Fitting a nanobody to bacterial phosphoribosylglycinamide formyltransferase

This site on bacterial phosphoribosylglycinamide formyltransferase mixes acidic, basic and amide side chains with a short hydrophobic strand. A binder has to cover the greasy part while finding partners for the polar groups it shields from water. The structures here were computed rather than measured, and every change in binding reflects how a prediction model judged that variant's interface.

The target sequence was: MNIAVFASGRGSNLMAIINAIKEGRLNAKVALVISNNSNAGALEIARANGIDALHISRRQFASDEEYIQKLLHELKTRNIELIVLAGYMKKIPPEIVREYQNRILNIHPALLPAFGGPGMYGINVHKAVIDYGVKVTGVTVHIVDEEYDHGPIVMQRVVEVRDDDTPESLAERVLKVEHEIYPQAIELFVEGRVVISGRKVFIKDEN

The starting nanobody, which was the first working design, was: DVQLVESGGGLVQPGGSLRLSCAASESVVFVGKMAWYRQGPGEQRELVAVIITQTNTNYADSVKGRFTISRDNAKNMVYLLMSNLRPEDTAVYYCNRNGKGPWGQGTQVTVSS

Predicted structure:
């Protein structure tokens, strides 16, 4: 299964995906990494691992249509079956969401629907979790639709919020769980075990 | 278990058209790529067409320009529109995800005058 990874930043989830492939835990190929930022660490990680890395941002194009066609072209020529968002800070154009219906994944560092939506990214999520006083948080892997943090949920994992947590200590603990479950969620698609019924996702047994 | 059910086959004259359908036995959405295969009398099963996305498709050389694979996610269906049919297109047609099974019963297409 050929996957494309979209990232805006350092690419720690991209690294976790690459490591899972190398260790034989994920039977996929990262055929493409796209970033909207030319300086993104994810692009460096991709190049260091012999993966095609492209800087593509909306600002490089005169129109939305040209931007969308560039993305579709690069995805099509590499036979991308699944798009994986890994710290990608830009909205996926609706035309691409429709072309890749049920084939775009995102990971969010909270238990959606809690602590999602505009402004809820990176450390901001963990600050909000701590300020609200919840005792548990977690990680959500979900399918991307046309709305922020809204699509069907594939996997969730609970993470304890400790009384002495800072946003940084909580972020580190949550990130370790992200690195574990994101490759696992991708493998479910590789194995053809993901069943979608309306808004619900069911995982078929391996049998 | 989810099974794939093929339909739409039949007897047709050379130059005719048929539309084959592939549905899951349960109300599920096909995730990932889907493909049509065929097996003629005394032949091995061969790949006919693949659909990855609505605009990302691939075809065997023998059917290019005559066959069209498509997907309707709202109806949870995959189709094969066969046009300008020839006697050599006579086969049992199967839909599958990975080409290894499990295989459905298929749908018979017979092109004969």
């Amino acid at each position: 299964m050929n996957i494309a990874v979209f990232a805006s930043g350092r690419g720690s989830n991209l690294m976790a995906i690459i490591n899972a492939i190398k260790e034989g835990r994920l039977n996929a190929k990262v055929a493409l990494v796209i970033s909207n930022n030319s300086n993104a660490g994810a692009l460096e990680i991709a190049r260091a691992n012999g993966i095609d890395a492209l800087h593509i941002s909306r600002r490089q194009f005169a129109s939305d249509e040209e931007y969308i066609q560039k993305l579709l072209h690069e995805l099509k020529t590499r036979n991308i079956e699944l798009i994986v968002l890994a710290g990608y800070m830009k909205k996926i154009p609706p035309e691409i969401v429709r072309e890749y219906q049920n084939r775009i994944l995102n990971i969010h560092p909270a238990l959606l629907p809690a602590f999602g939506g505009p402004g809820m990214y990176g450390i901001n999520v963990h600050k909000a979790v701590i300020d609200y006083g919840v005792k548990v948080t977690g990680v959500t892997v979900h399918i991307v639709d046309e709305e922020y943090d809204h699509g069907p949920i594939v996997m969730q994992r609970v993470v304890e919020v400790r009384d002495d947590d800072t946003p940084e200590s909580l972020a580190e603990r949550v990130l370790k769980v992200e690195h574990e479950i994101y490759p696992q969620a991708i493998e479910l698609f590789v194995e053809g075990r993901v069943v979608i019924s309306g808004r619900k996702v069911f995982i078929k047994d391996e049998n | 278990d989810v099974q794939l059910v093929e339909s739409g086959g039949g007897l047709v004259q050379p130059g005719g058209s048929l539309r084959l359908s592939c549905a899951a036995s349960e109300s599920v959405v096909f995730v990932g790529k889907m493909a049509w295969y065929r097996q003629g009398p005394g032949e091995q099963r061969e790949l006919v067409a693949v659909i990855i996305t609505q605009t990302n498709t691939n075809y065997a050389d023998s059917v290019k320009g005559r066959f069209t694979i498509s997907r309707d996610n709202a109806k949870n269906m995959v189709y094969l529109l066969m046009s300008n049919l020839r006697p050599e297109d006579t086969a049992v047609y199967y839909c599958n995800r990975n080409g290894k099974g499990p295989w459905g019963q298929g749908t018979q297409v017979t092109v004969s005058s």

Residues are numbered sequentially along each chain, without an antibody numbering scheme. At the outset, the binder's CDR1 lay against the target's F189, V195 and I196, while CDR2 met the polar stretch around K76, N79, E81 and E99.

1. The first mutation was I52F, at a CDR2 isoleucine that packed against the target's N79 and E81. The result was a large predicted loss, and the binder could not be placed reliably. A rigid aromatic ring may have been too bulky for the space beside those residues.

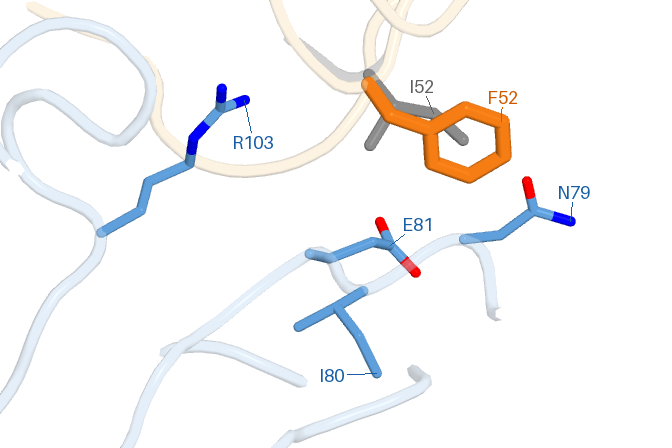
Close-up of I52F near the target's N79, I80, E81 and R103, with the old side chain gray, the new one orange and target residues blue. In every panel, a dashed line is a polar contact in that particular model; the description keeps to bonds found in a majority of the models.

2. T53D replaced a CDR2 threonine that hydrogen-bonded to the target's E99 and rested against E99 and Y100. A large predicted loss followed, with no dependable pose. Aspartate probably suited this spot poorly because it removed a hydrogen-bond donor and set one negative charge beside another.

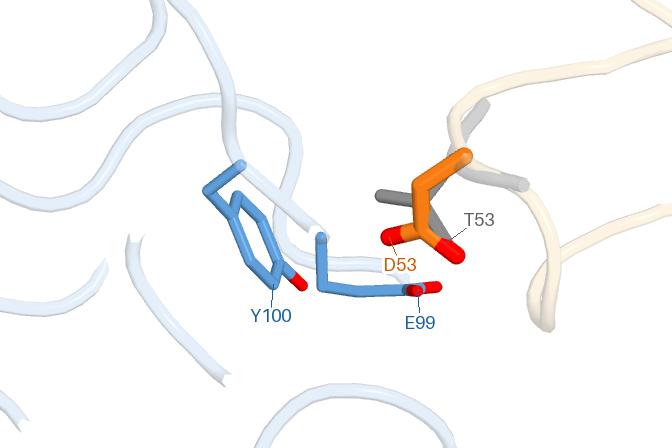
T53D beside the target's E99 and Y100, with the variant laid onto the earlier pose.

3. G32R put a long, charged side chain on a CDR1 glycine that only grazed the target's R103. This gave a predicted loss. The arginine formed a salt bridge with the target's E81, packed against M1 and hydrogen-bonded to the V190 backbone, while the binder's N73 left the target's Q101. The new contacts do not explain the decline, though the loop may have needed glycine's flexibility.

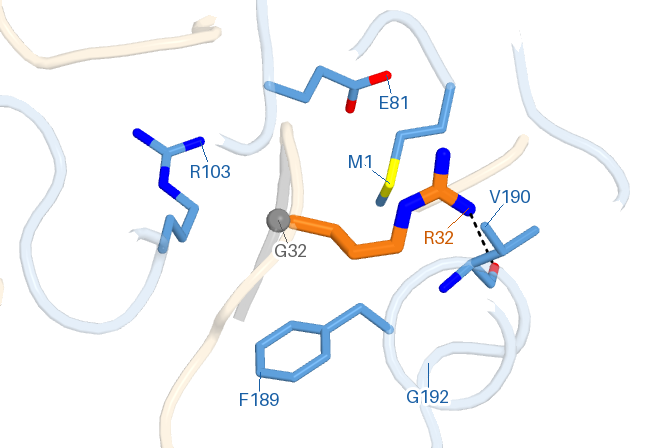
G32R among the target's M1, E81, R103 and V190.

4. This variant combined I52F, T53S and Q54A in CDR2. I52 had lain against the target's N79 and E81, T53 had engaged E99 and Y100, and Q54 had just brushed E99. The predicted loss was large, and no trustworthy pose emerged. Since I52F had done the same alone, the variant said little about the other two mutations.

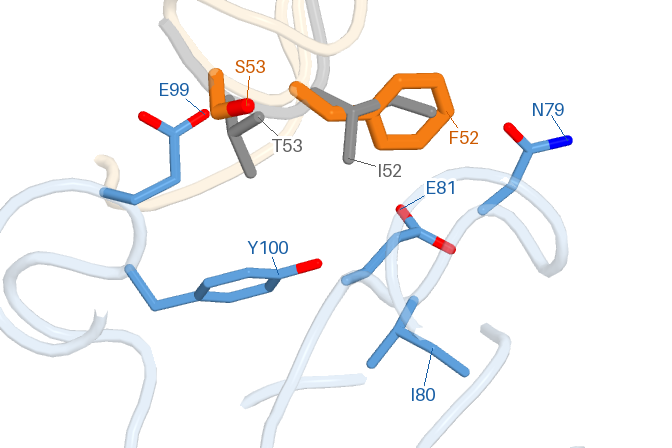
I52F and T53S laid onto the earlier pose, near the target's N79, E81, E99 and Y100.

5. V28P changed a CDR1 valine that packed against the target's V195. Predicted binding was essentially unchanged, and the working design kept its valine. The proline made only glancing contact with the target's I196, while the binder's K33 gained a salt bridge with E81. Either those changes offset each other or the valine's packing mattered little.

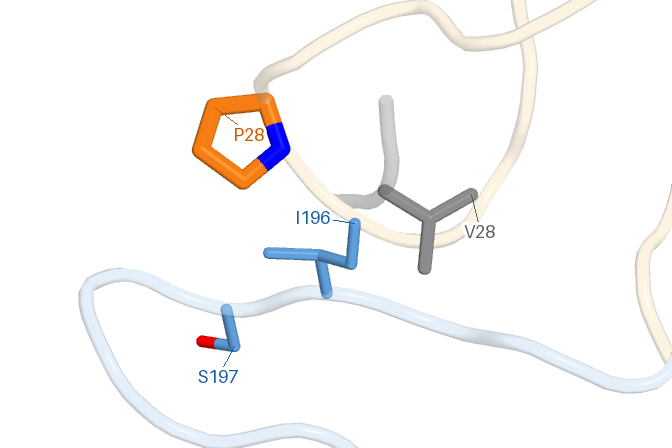
V28P near the target's I196 and S197, with the old binder laid onto the new pose.

6. T53H returned to the threonine that hydrogen-bonded to the target's E99 and touched Y100. The model gave a large predicted loss and no convincing placement. Histidine can donate a hydrogen bond, but its ring probably could not do so from a space suited to a small hydroxyl side chain.

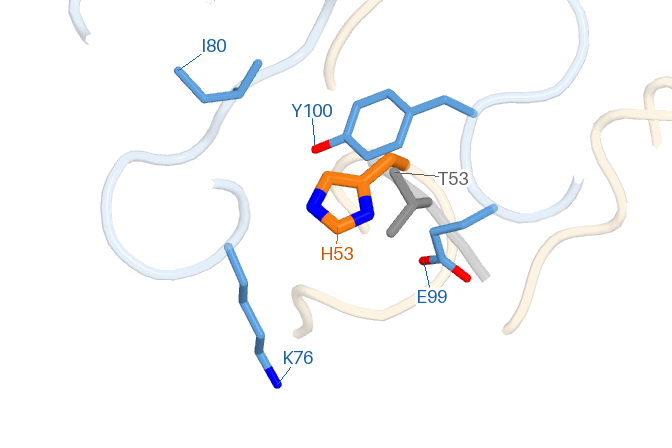
T53H with the target's K76, I80, E99 and Y100.

7. K33N shortened and neutralized a CDR1 lysine that lay at the edge of contact with the target's E81. The outcome was a predicted loss. The asparagine hydrogen-bonded to the target's E81 and R103, and the binder's V29 traded packing on I196 for a backbone hydrogen bond as F30 and V31 found new contacts. In CDR2, however, I52 left the target's N79 and T55 lost its backbone bond to K76. Neutral hydrogen bonds may have been a poor substitute for a positive charge near E81.

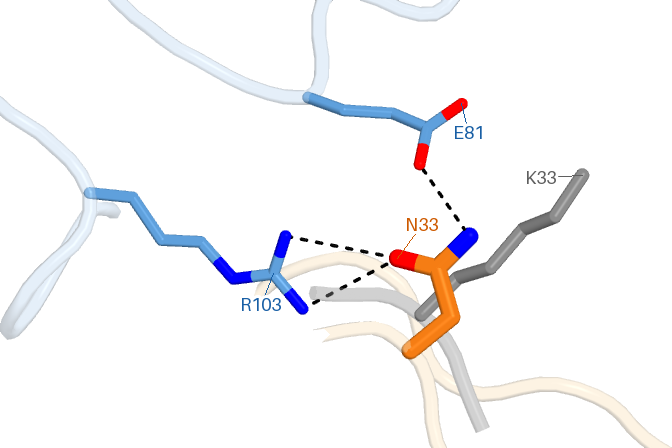
K33N next to the target's E81 and R103.

8. G32R, K33D and N56F were made together. G32 and K33 had lightly touched the target's R103 and E81, respectively, and N56 in CDR2 had packed against K76. The combination brought a large predicted loss and left the pose uncertain. Aspartate near E81 was a plausible source of repulsion, but G32R had already been unfavorable, and the phenylalanine's share could not be separated.

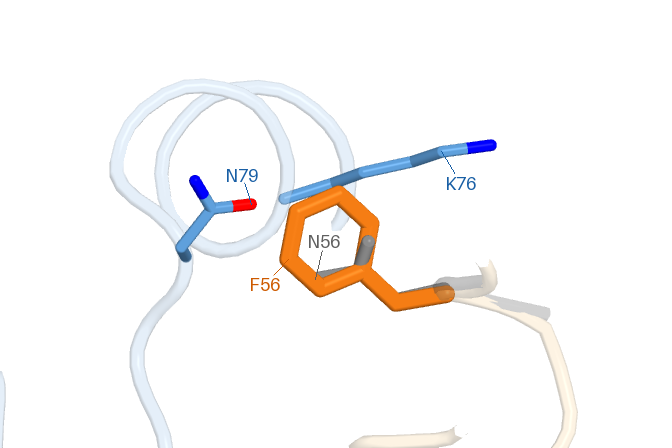
N56F beside the target's K76 and N79, with the variant laid onto the earlier pose.

9. K33H placed a ring where the lysine had skimmed the target's E81. Here the predicted loss was large, with no reliable binding arrangement. Shorter than lysine and mostly uncharged at neutral pH, histidine probably lacked both the reach and the charge to complement the glutamate.

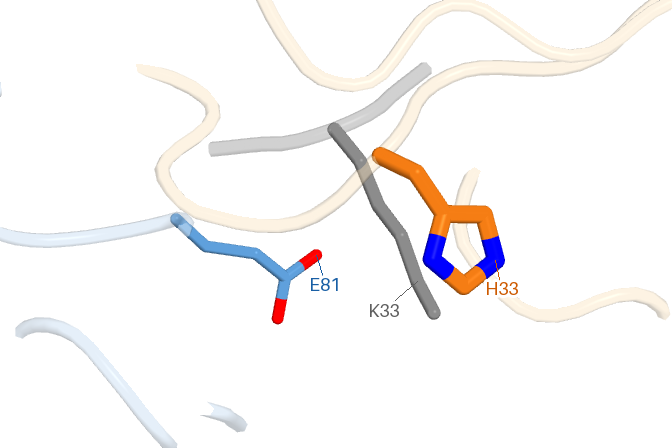
K33H near the target's E81.

10. The next variant carried F30I, K33R and T53S. F30 had grazed the target's R103, K33 had grazed E81, and T53 had bonded to E99 while touching Y100. It produced a predicted gain and became the working design. R33 packed against E81 and formed a salt bridge with it, S53 preserved the threonine's contacts, and I30 had no consistent partner. The binder's V29 and Q54 gained backbone-to-backbone hydrogen bonds with the target's I196 and E99, respectively, and V31 reached N102, although T55 lost its backbone bond to K76. Better charge pairing and backbone fit were likely contributors, but no single mutation could be credited.

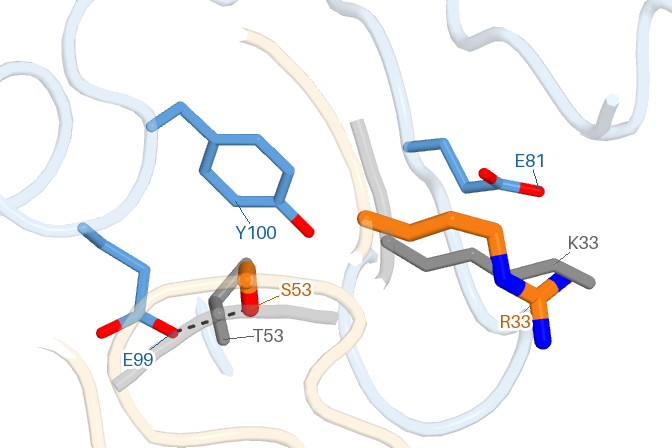
T53S and K33R with the target's E81, E99 and Y100.

11. R33Y, Q54E and N56R altered three polar positions. R33 had paired with the target's E81, Q54 had held E99 through packing and backbone bonds, and N56 had hydrogen-bonded to N79 and the K76 backbone. A large predicted loss resulted, and the model found no dependable pose. Each mutation may have worsened the electrostatics, by removing a salt bridge, placing an acid beside E99 or placing a base beside K76.

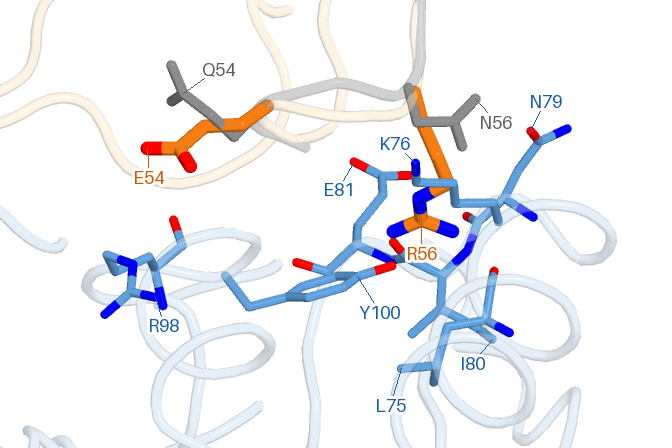
N56R and Q54E laid onto the earlier pose, near the target's K76, N79, R98 and Y100.

12. V29M, R33K and I52T came next. V29 had shared a backbone hydrogen bond with the target's I196, R33 had formed the E81 salt bridge, and I52 had packed against N79 and E81. Together they caused a large predicted loss. In a shifted pose, M29 spread across the target's N102, F189, V194 and I196 and bonded to the V194 backbone, while the binder's V31 lost N102 and I196. K33 still touched E81 but without the salt bridge, and T52 kept only N79. The methionine's extra packing apparently could not offset the other changes, though the cause was not isolated.

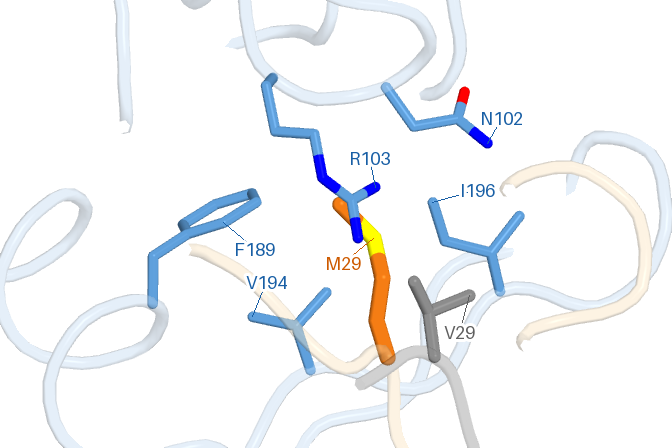
V29M among the target's N102, F189, V194 and I196, with the old binder laid onto the new pose.

13. N58Q lengthened a CDR2 asparagine that had made only marginal contact with the target's N79. This yielded a predicted gain, and the mutation joined the working design. Q58 hydrogen-bonded to N79, while the binder's I52 stopped packing against E81. The extra methylene probably brought the amide within bonding distance.

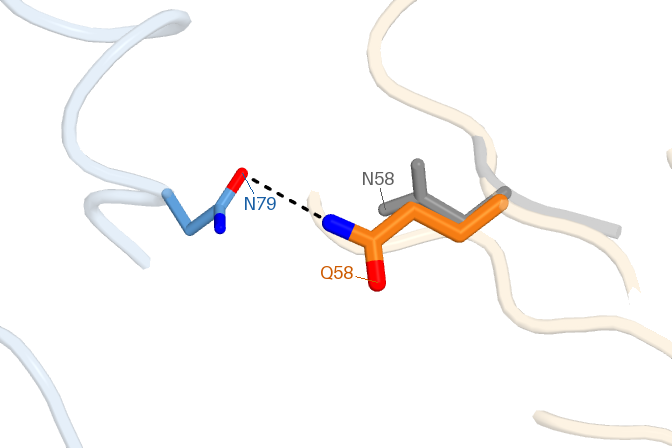
N58Q beside the target's N79.

14. V31P replaced a CDR1 valine that packed against the target's N102, F189 and I196. A predicted gain made this the new working design. The proline had no persistent target contact, and the pose shifted. The binder's V2 reached the target's G192, E26 formed a salt bridge with K204, and V29 moved its backbone bond from I196 to V194. R33 lost its salt bridge with E81, and I52 lost a backbone bond to R103. Proline restricts the backbone, so it may have helped by shaping the loop and repositioning its neighbors.

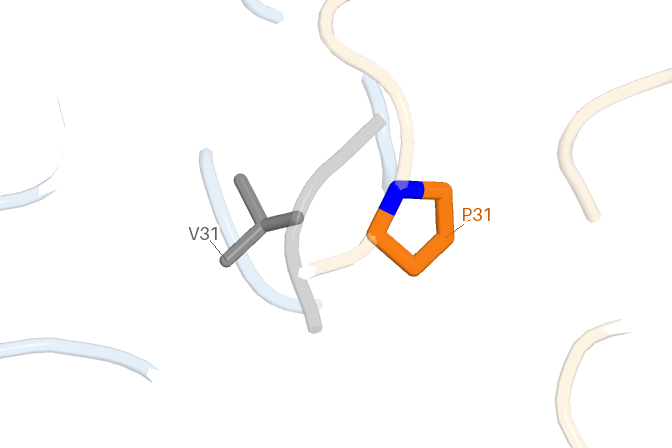
V31P with the old binder laid onto the new pose and no target residue close enough to be drawn.

15. I52P put proline in place of the isoleucine that still packed against the target's N79. The predicted loss was large, with no credible pose, and the mutation was dropped. Proline probably distorted the start of CDR2, since it constrains the backbone and lacks an amide hydrogen.

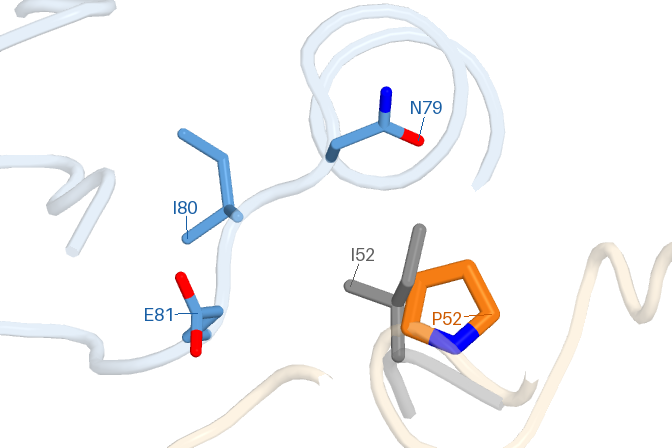
I52P near the target's N79, I80 and E81, with the variant laid onto the earlier pose.

The best design was variant 14, which carried F30I, V31P, K33R, T53S and N58Q. It showed a large predicted gain over the start and a confidently modelled interface. Its sequence was: DVQLVESGGGLVQPGGSLRLSCAASESVVIPGRMAWYRQGPGEQRELVAVIISQTNTQYADSVKGRFTISRDNAKNMVYLLMSNLRPEDTAVYYCNRNGKGPWGQGTQVTVSS

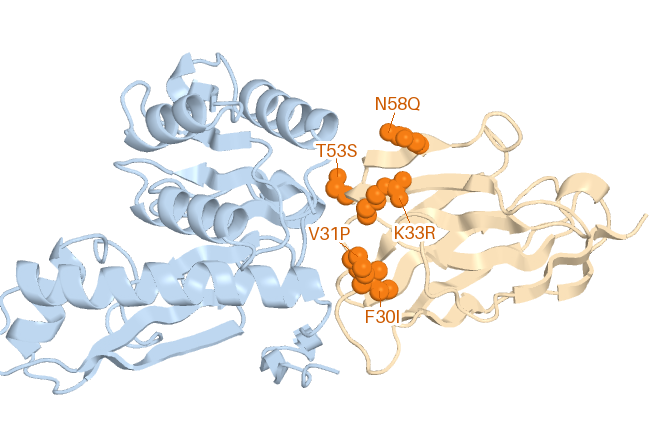
The final complex, with the target pale blue, the binder pale orange and the side chains that differ from the start shown as orange spheres.

For this target, the predictions favored a compact, polar CDR2. A small hydroxyl at binder position 53 suited the target's E99 and Y100, with Q54 and T55 also holding E99, N56 bonding to K76 and N79, and isoleucine at 52 packing against N79. Glutamine was preferred to asparagine at 58, although its bond to N79 was not among the final contacts.

In CDR1, the predictions favored a long, positive side chain at 33 near the target's E81, even though the final salt bridge to that glutamate came from R97 in CDR3. Valines at binder positions 28 and 29 covered the V194 to I196 strand, E26 paired with K204, and proline was favored at 31, probably for loop shape. The predictions argued against phenylalanine or proline at 52, an acid or a ring at 53, arginine at 32, and short or neutral side chains at 33. Additional contacts alone were no assurance of a predicted gain.